A tryptophan lies beside a stretch of valines and alanines on the surface of our target, a bacterial four helix bundle protein. Charged and polar side chains surround this nonpolar patch, and an 89-residue minibinder is modelled across it. All structures and effects on binding described here are computed estimates, not measurements.

Target sequence: MTDLRTHRDLDVWKLSVDWVEAVYRCSVSWPSDERFGLISQVRRSAVSVAANIAEGAGRNGTGEFFHFLGVARGSLAEVETHLLIAARLGYLTTDNLQPLLADMERIGRMLSALSTRLKQRRHD

Starting binder: DDEIEEFLEENEDEDLQEQAFKLFMAFAKLFKIIISPGKNSKNRKAFGEISKLLFKLLDKGEENDEKAEETAKELRKKLKDFYEEIKKQ

The two are predicted to dock like this:
């Protein structure tokens, strides 16, 4: 029986890691007054997305993986909020915001697809 | 680069947020190695311990830099030890 989780987990993992780096880089120029506010919050939430994907993929249990994917989706929503706030405050331009949101939409769809497959396996 | 060793180097000029990012990058590179088609599953327990420390560092409710710095120091040590172990295999 082929373990499909490994190579598809790797695809969403790679995208999420690249995206975390992009979030870090875009926040480097934000005002220093935000260092322990919005900068800290967005970076921690972004890392949490990728870390929960890795934690789920590193475990043997389908139920555990499903749980960590749920946490990753919650963290993704948090980052979206942080980025939208940063854009409204003028820290991030629309041109720089759009690619980050596009990657987040792709990550979100991949997480949903993985969650659906894991749920179907549980019903066998 | 770069190299897992570079992400694990201590730098007095880096604050905790920069340290956490570099430690995350080291974690990510090690994870990629572990899950490659290589069949060595005995490393999963060590990786689980490292993952727990990473999540502690990411604790959203914690504002105390002392706790976060202690966690970062422990995470760095565990990542270094694990990397050295992997290199021997």
């Amino acid at each position: 029986m082929t373990d499909l989780r490994t190579h598809r987990d790797l695809d969403v993992w790679k995208l999420s890691v690249d995206w975390v780096e992009a979030v870090y880089r875009c926040s480097v120029s934000w005002p220093s007054d935000e260092r322990f506010g919005l900068i800290s919050q967005v970076r921690r939430s972004a890392v949490s997305v990728a870390a929960n994907i890795a934690e789920g993929a590193g475990r043997n249990g389908t139920g555990e993986f499903f749980h960590f994917l749920g946490v990753a989706r919650g963290s993704l929503a948090e980052v979206e909020t942080h980025l939208l706030i940063a854009a409204r405050l003028g820290y991030l331009t629309t041109d720089n915001l759009q690619p980050l949101l596009a990657d987040m939409e792709r990550i979100g769809r991949m997480l949903s697809a993985l969650s659906t497959r894991l749920k179907q396996r549980r019903h066998d | 680069d770069d190299e897992i060793e570079e992400f694990l180097e201590e730098n007095e000029d880096e604050d905790l947020q920069e340290q956490a990012f570099k430690l995350f990058m080291a974690f990510a590179k090690l994870f990629k190695i572990i899950i490659s088609p290589g069949k060595n599953s005995k490393n999963r327990k060590a990786f689980g311990e490292i993952s727990k420390l990473l999540f502690k560092l990411l604790d959203k409710g914690e504002e105390n830099d002392e706790k976060a710095e202690e966690t970062a120091k422990e995470l760095r040590k565990k990542l270094k030890d694990f990397y050295e172990e992997i290199k021997k295999q």

Target residues are always labelled as such, and all others belong to the binder. In the binder's second helix, F24, F27, A28 and F31 gather around that tryptophan, target W13. Its third helix runs past target V47, A51, E55 and N60. Each design adds mutations to the parent, the best binder so far, and replaces it only if predicted to bind better.

## Design 1

Grafting D15->I, F31->H and I35->M onto the parent is predicted to loosen its grip greatly. In the parent, D15 forms a salt bridge with target R35, F31 rests on target W13 and A54, and I35 grazes target L10. The variant cannot be placed reliably, but losing a charge pair and making the ring polar could both hurt.

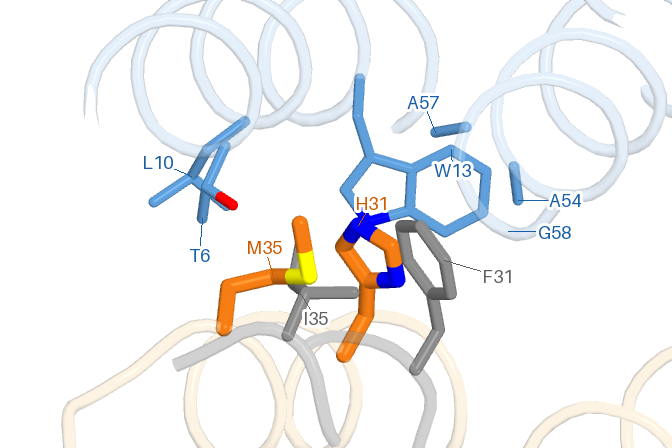
F31->H and I35->M near target L10, W13 and A54, with old side chains gray, new ones orange and target residues blue. Here and below, any dashes link polar atoms that lie close in one sampled model; the text goes by what most predictions agree on, which may be fewer bonds.

## Design 2

The R44->N, S51->Q variant's predicted binding falls far below the parent's. These third-helix positions originally hydrogen bond to target N60 and E55, respectively. Both stay polar, but hydrogen bonds depend on reach and angle, so the altered lengths may matter. Their new contacts are uncertain.

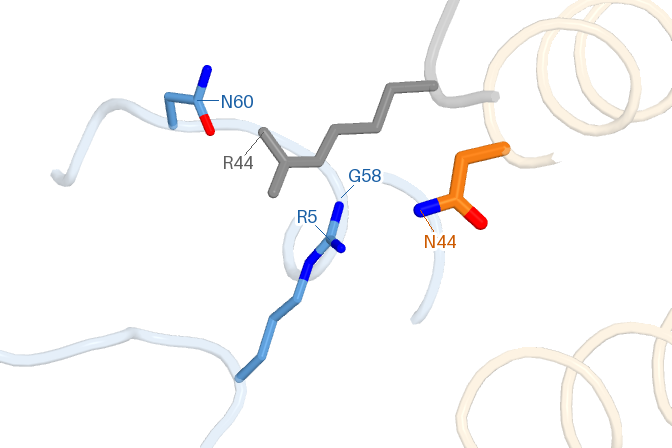
R44->N beside target G58 and N60.

## Design 3

Versus the parent, E9->L with Q17->A is expected to bind worse. Loop residue E9 has no consistent partner, whereas Q17 hydrogen bonds to the backbone of target R35 and touches target S40. Alanine lacks that amide, making it the likelier cause, though no dependable pose confirms this.

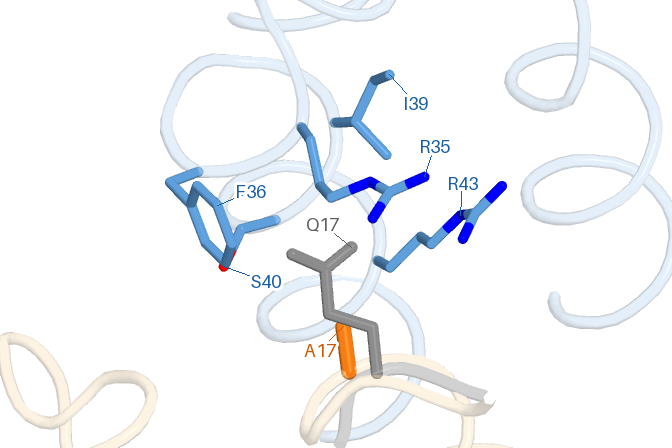
Q17->A near target R35, S40 and R43.

## Design 4

Adding F24->Y and S51->N sharply weakens the modelled grip. F24 sits among target W13, V17, V20, V47 and A50, where a tyrosine hydroxyl would probably struggle to find a polar partner. Asparagine may also disturb the bond from position 51 to target E55, but the variant's placement is unresolved.

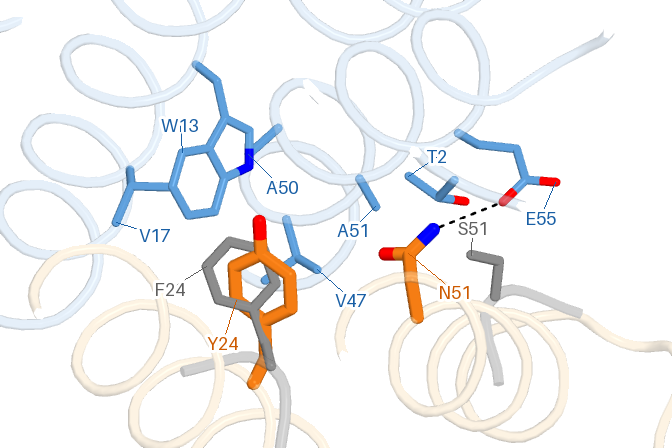
F24->Y and S51->N with target W13, V17, V47 and E55.

## Design 5

The F31->Y, L58->N, D59->Q variant underperforms the parent in predicted binding. F31 normally covers target W13 and A54, L58 leans on target V47, and D59 shares a backbone hydrogen bond with target R44. No clear pose emerges, but making nonpolar contacts more polar is a plausible cost.

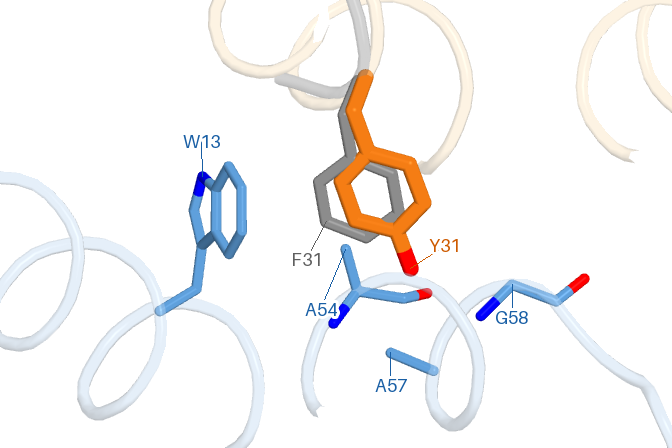
F31->Y by target W13 and A54, with the variant overlaid on the parent's pose.

## Design 6

Compared with the parent, R44->K plus F55->S is predicted to bind worse. Lysine keeps the charge but may miss arginine's hydrogen bond to target N60. Serine is too small to span target A51, N52 and E55 as F55 does. Without a trustworthy structure, either explanation remains possible.

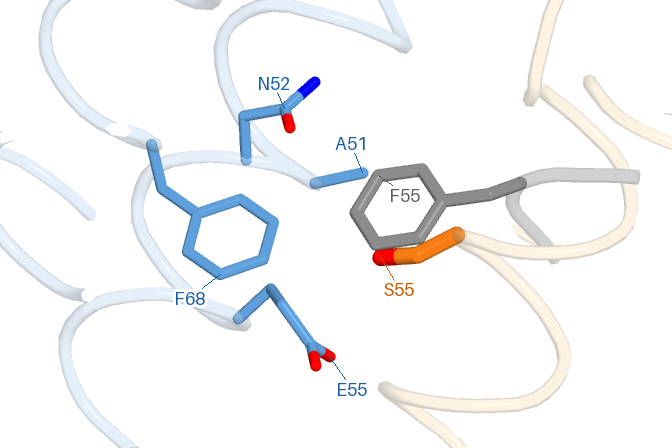
F55->S facing target A51, N52 and E55.

## Design 7

Introducing D15->G, M25->Y and R44->N loosens the computed grip considerably. Glycine cannot keep the salt bridge to target R35, tyrosine puts a bulky ring where methionine meets target V17, and asparagine may fall short of target N60. These are inferences from the parent, since the variant has no settled position.

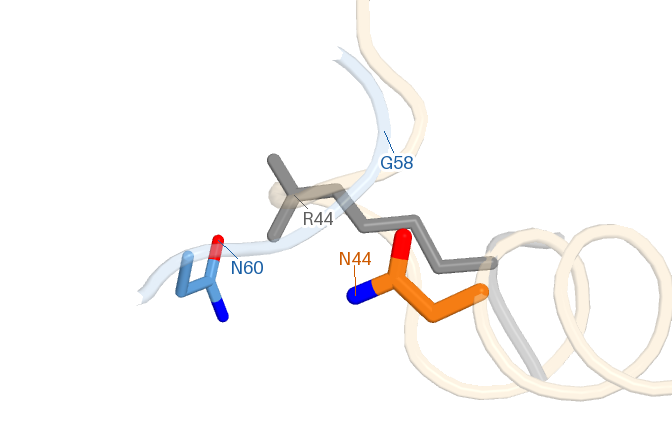
R44->N near target G58 and N60, with the variant superimposed on the parent's pose.

## Design 8

Predicted binding of the F27->I, R44->A variant trails the parent's by a wide margin. The pair removes a ring from target W13 and A54 and a hydrogen bond donor from target N60. The resulting arrangement is unclear, but branched isoleucine is probably a poor substitute for a flat aromatic face.

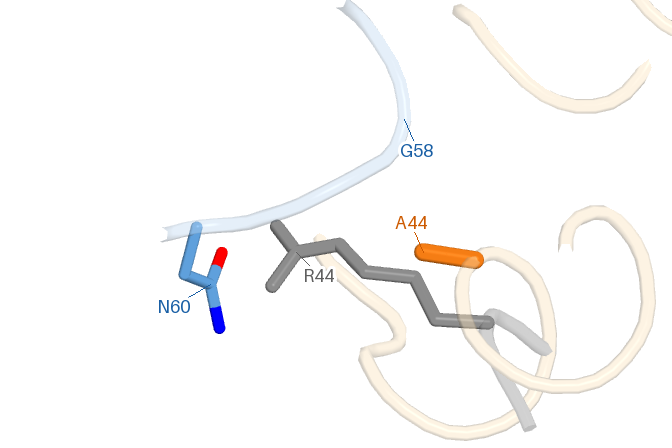
R44->A near target G58 and N60, with the variant set onto the parent's pose.

## Design 9

Against the parent, F24->T with F31->Y is expected to bind far worse. Both phenylalanines touch target W13. Although the new contacts cannot be read, threonine would likely leave a gap between target V17 and V47, while tyrosine adds a hydroxyl near target A54.

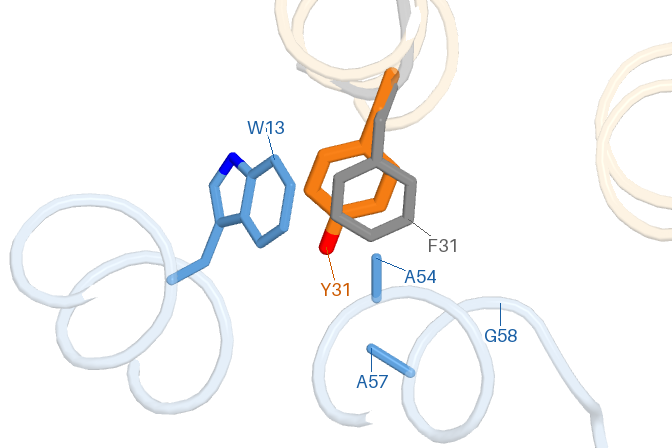
F31->Y beside target W13, A54 and A57, with the variant placed in the parent's pose.

## Design 10

Grafting on Q17->M, S51->R and F55->L weakens the predicted grip. Methionine cannot reproduce glutamine's bond to the backbone of target R35, and leucine offers less surface to target A51, N52 and E55. Arginine could in principle pair with target E55, but no reliable structure shows it doing so.

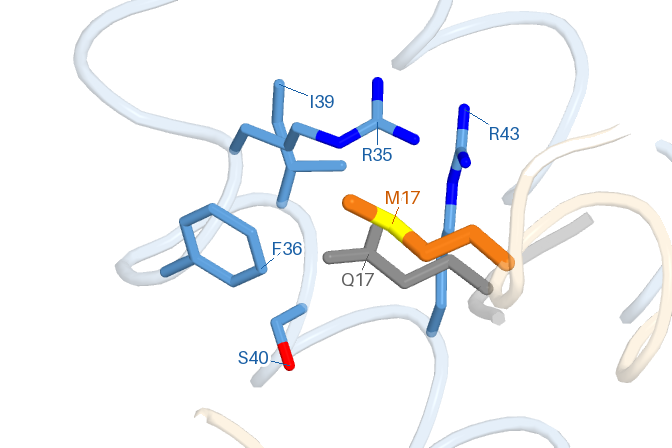
Q17->M among target R35, F36, S40 and R43.

## Design 11

The D15->Y, F24->W, R44->N variant is computed to underperform the parent badly, and its pose is uncertain. The parent's polar links to target R35 and N60 are both at risk. Tryptophan keeps position 24 aromatic, but may be too large for the space bounded by target W13, V20 and V47.

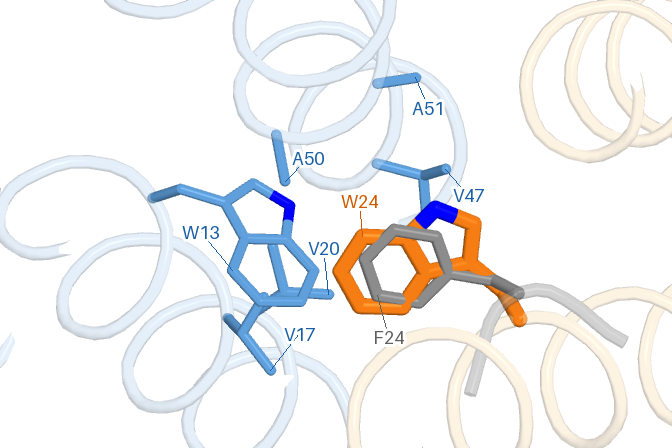
F24->W amid target W13, V17, V20 and V47.

## Design 12

Versus the parent, F21->Y with L58->Y is predicted to bind much worse. F21 lies against target E21 and Y24, and L58 against target V47. An extra hydroxyl at the first site or a bigger side chain at the second might spoil the fit, though neither can be positioned with confidence.

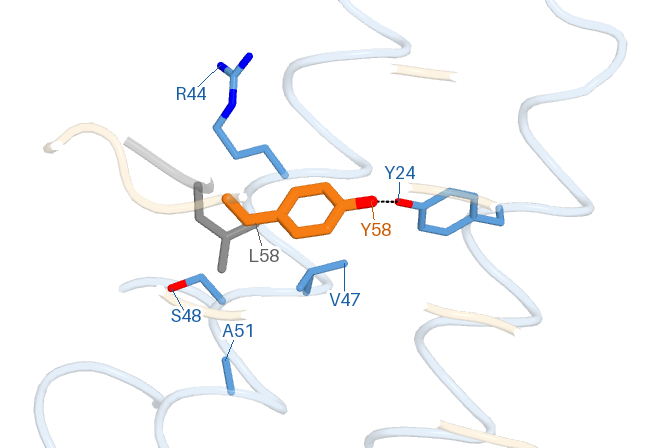
L58->Y near target Y24, R44 and V47.

## Design 13

Putting F21->L and A28->I into the parent greatly loosens its modelled hold. Little A28 fits against target W13 and V17, so isoleucine could wedge the helices apart. Leucine also removes the ring next to target Y24. The model yields no firm arrangement to distinguish these effects.

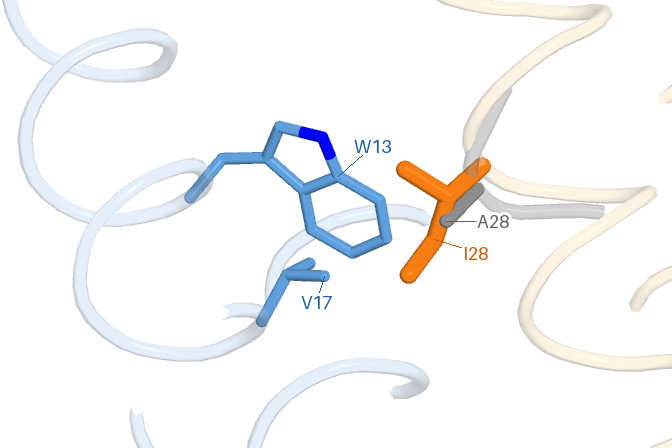
A28->I against target W13 and V17, with the variant overlaid on the parent's pose.

## Design 14

The K32->E, S51->I variant far outperforms the parent in predicted binding. Position 51 trades its hydrogen bond with target E55 for packing against the same residue, suggesting that nonpolar bulk suits this spot. Even glutamate has a hydrocarbon stem to lean on.

Position 32 has no stable contact before or after, though its reversed charge could contribute. Elsewhere, K60 loses a salt bridge to target E78. Both mutations carry forward into the new parent.

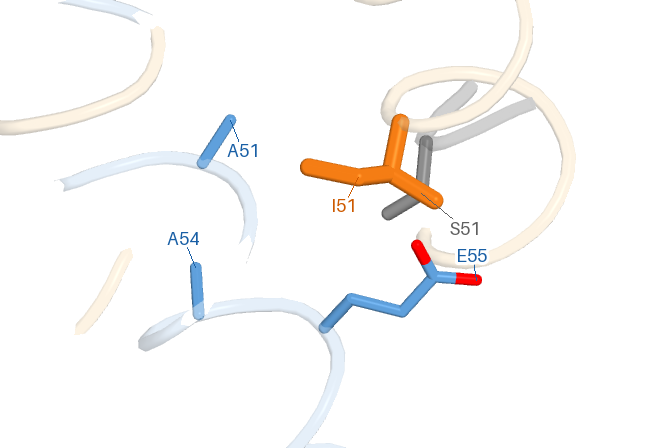
S51->I beside target A51, A54 and E55.

## Design 15

Relative to this new parent, F21->M with E32->F is expected to bind far worse. Methionine still touches target E21 and Y24, and F32 gains contact with target L10 and W13. However, E63 loses a hydrogen bond to target S40, and N64 leaves target F36. Added packing apparently fails to offset those losses, the missing ring at 21 or the missing charge at 32.

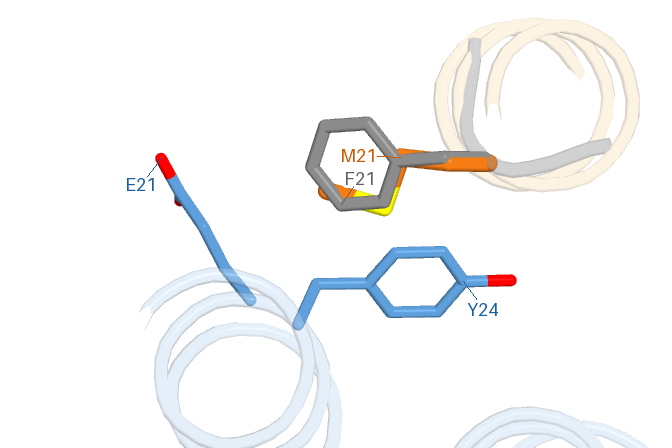
F21->M against target E21 and Y24.

## Design 16

Grafting P37->N, G61->I and E62->V onto the parent improves its predicted grip. Where E62 has no regular partner, V62 nestles against target S40 and R44. I61 brushes target F36 and S40, while N37 gives up proline's faint contact with target D3.

Other contacts shift too. Q17 moves from target R35 and S40 to target R43, binder R44 meets target G58, L54 reaches target V47, and F55 leaves target N52. Extra nonpolar surface at the third helix's end may explain the gain. All three mutations are kept.

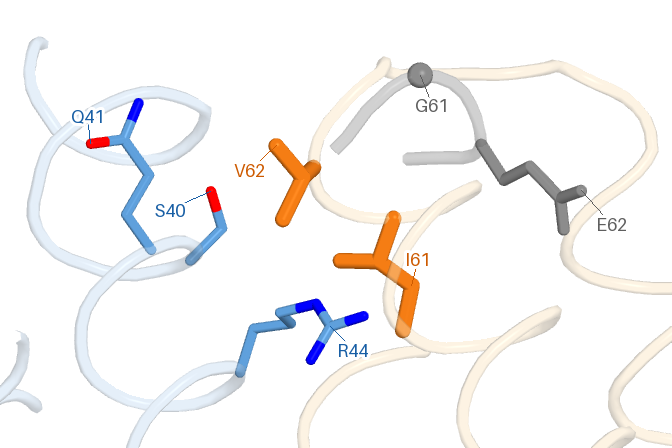
E62->V and G61->I near target S40, Q41 and R44, with the old binder laid onto the new pose.

## Design 17

The G38->D, R44->K, N64->I variant's computed binding falls far short of the parent's. In the parent, binder R44 lies along target G58 and R59, and N64 touches target F36. G38 has no lasting contact, but glycine may give its loop needed flexibility. With no credible pose, the cause stays open.

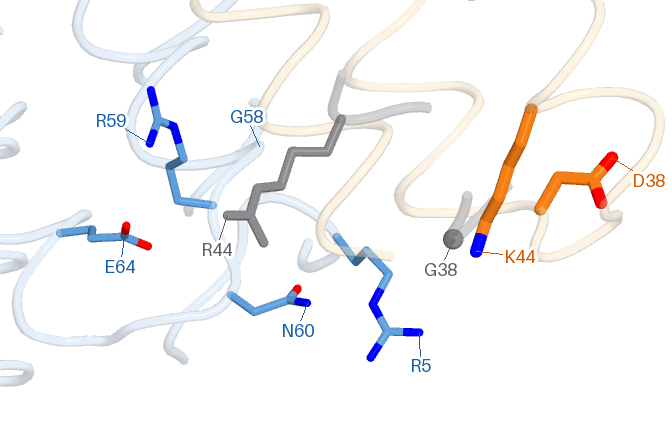
R44->K and G38->D near target G58, R59 and N60, with the variant set onto the parent's pose.

## Design 18

Versus the parent, I35->F with N37->K is predicted to bind about equally well. Position 35 exchanges target L4 for target T6, D9 and L10, while position 37 stays disengaged. F27 shifts from target A54 to target A51. The rearrangement brings no evident net benefit, so the parent stays.

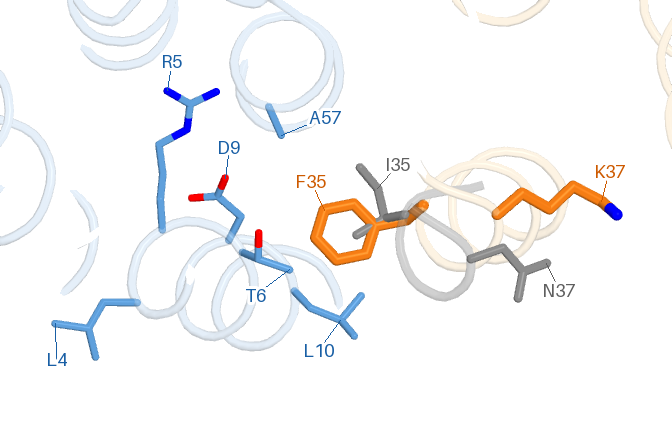
I35->F and N37->K with target L4, T6, D9 and L10.

## Design 19

Adding I35->L and F55->K tightens the predicted grip. Position 35 leaves target L4 to settle against target D9, L10 and W13. Where the parent's F55 rests on target R44, S48 and A51, lysine instead hydrogen bonds to target N52 and forms a salt bridge with target E55. F47 also gains contact with target G58. Either mutation could be the better match for its surroundings, and both are retained.

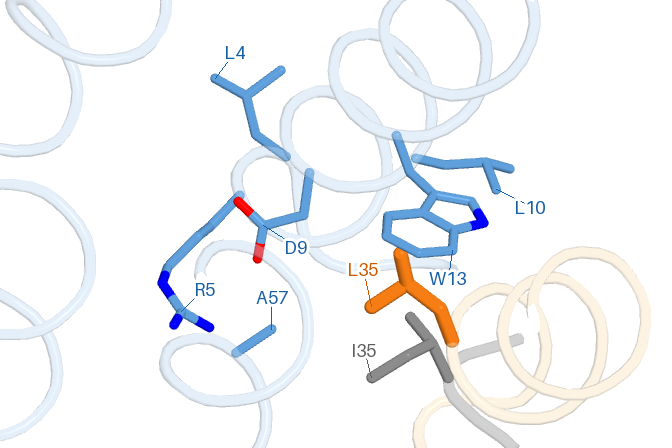
I35->L near target L4, D9, L10 and W13.

## What this target wants

Design 19 is the best overall and is predicted to bind far better than the start. It carries K32->E, I35->L, P37->N, S51->I, F55->K, G61->I and E62->V.

Final binder: DDEIEEFLEENEDEDLQEQAFKLFMAFAKLFEIILSNGKNSKNRKAFGEIIKLLKKLLDKIVENDEKAEETAKELRKKLKDFYEEIKKQ

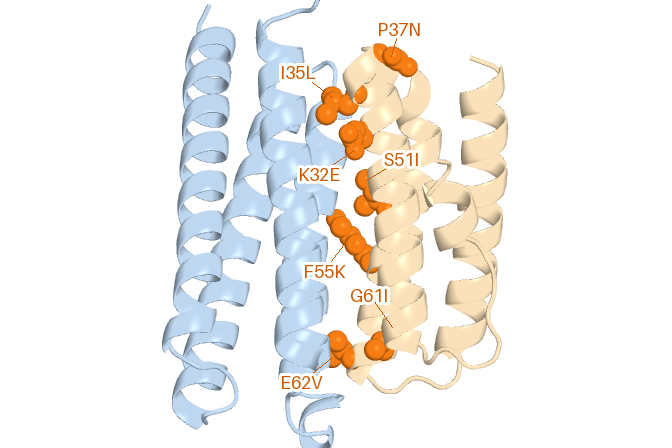
The final complex, with the target pale blue, the binder pale orange and side chains that differ from the start as orange spheres.

The predictions favor a closely fitted nonpolar center. In the confidently modelled final interface, F24 covers target V17, V20, V47 and A50, while F27, small A28, F31 and L35 surround target W13. F21 keeps a ring against target Y24, and M25 touches target V17. Along the third helix, the favored design uses aliphatic side chains: I51 on target A54 and E55, L54 and L58 on target V47, and V62 on target S40, Q41 and R44.

Around that center, the predictions favor complementary polar groups. E32 now pairs with target K14, K55 with target E55, and D59 with target R44, while Q17 hydrogen bonds to target R43. Binder R44 seems worth keeping despite the like charge of nearby target R59, since every design replacing it fares worse.

Because the mutations always come in groups, advice on any single position is an inference. With that caution, the predictions argue against adding polarity to the central phenylalanines or L58, resizing F24, enlarging A28, or removing the rings at positions 21 and 27.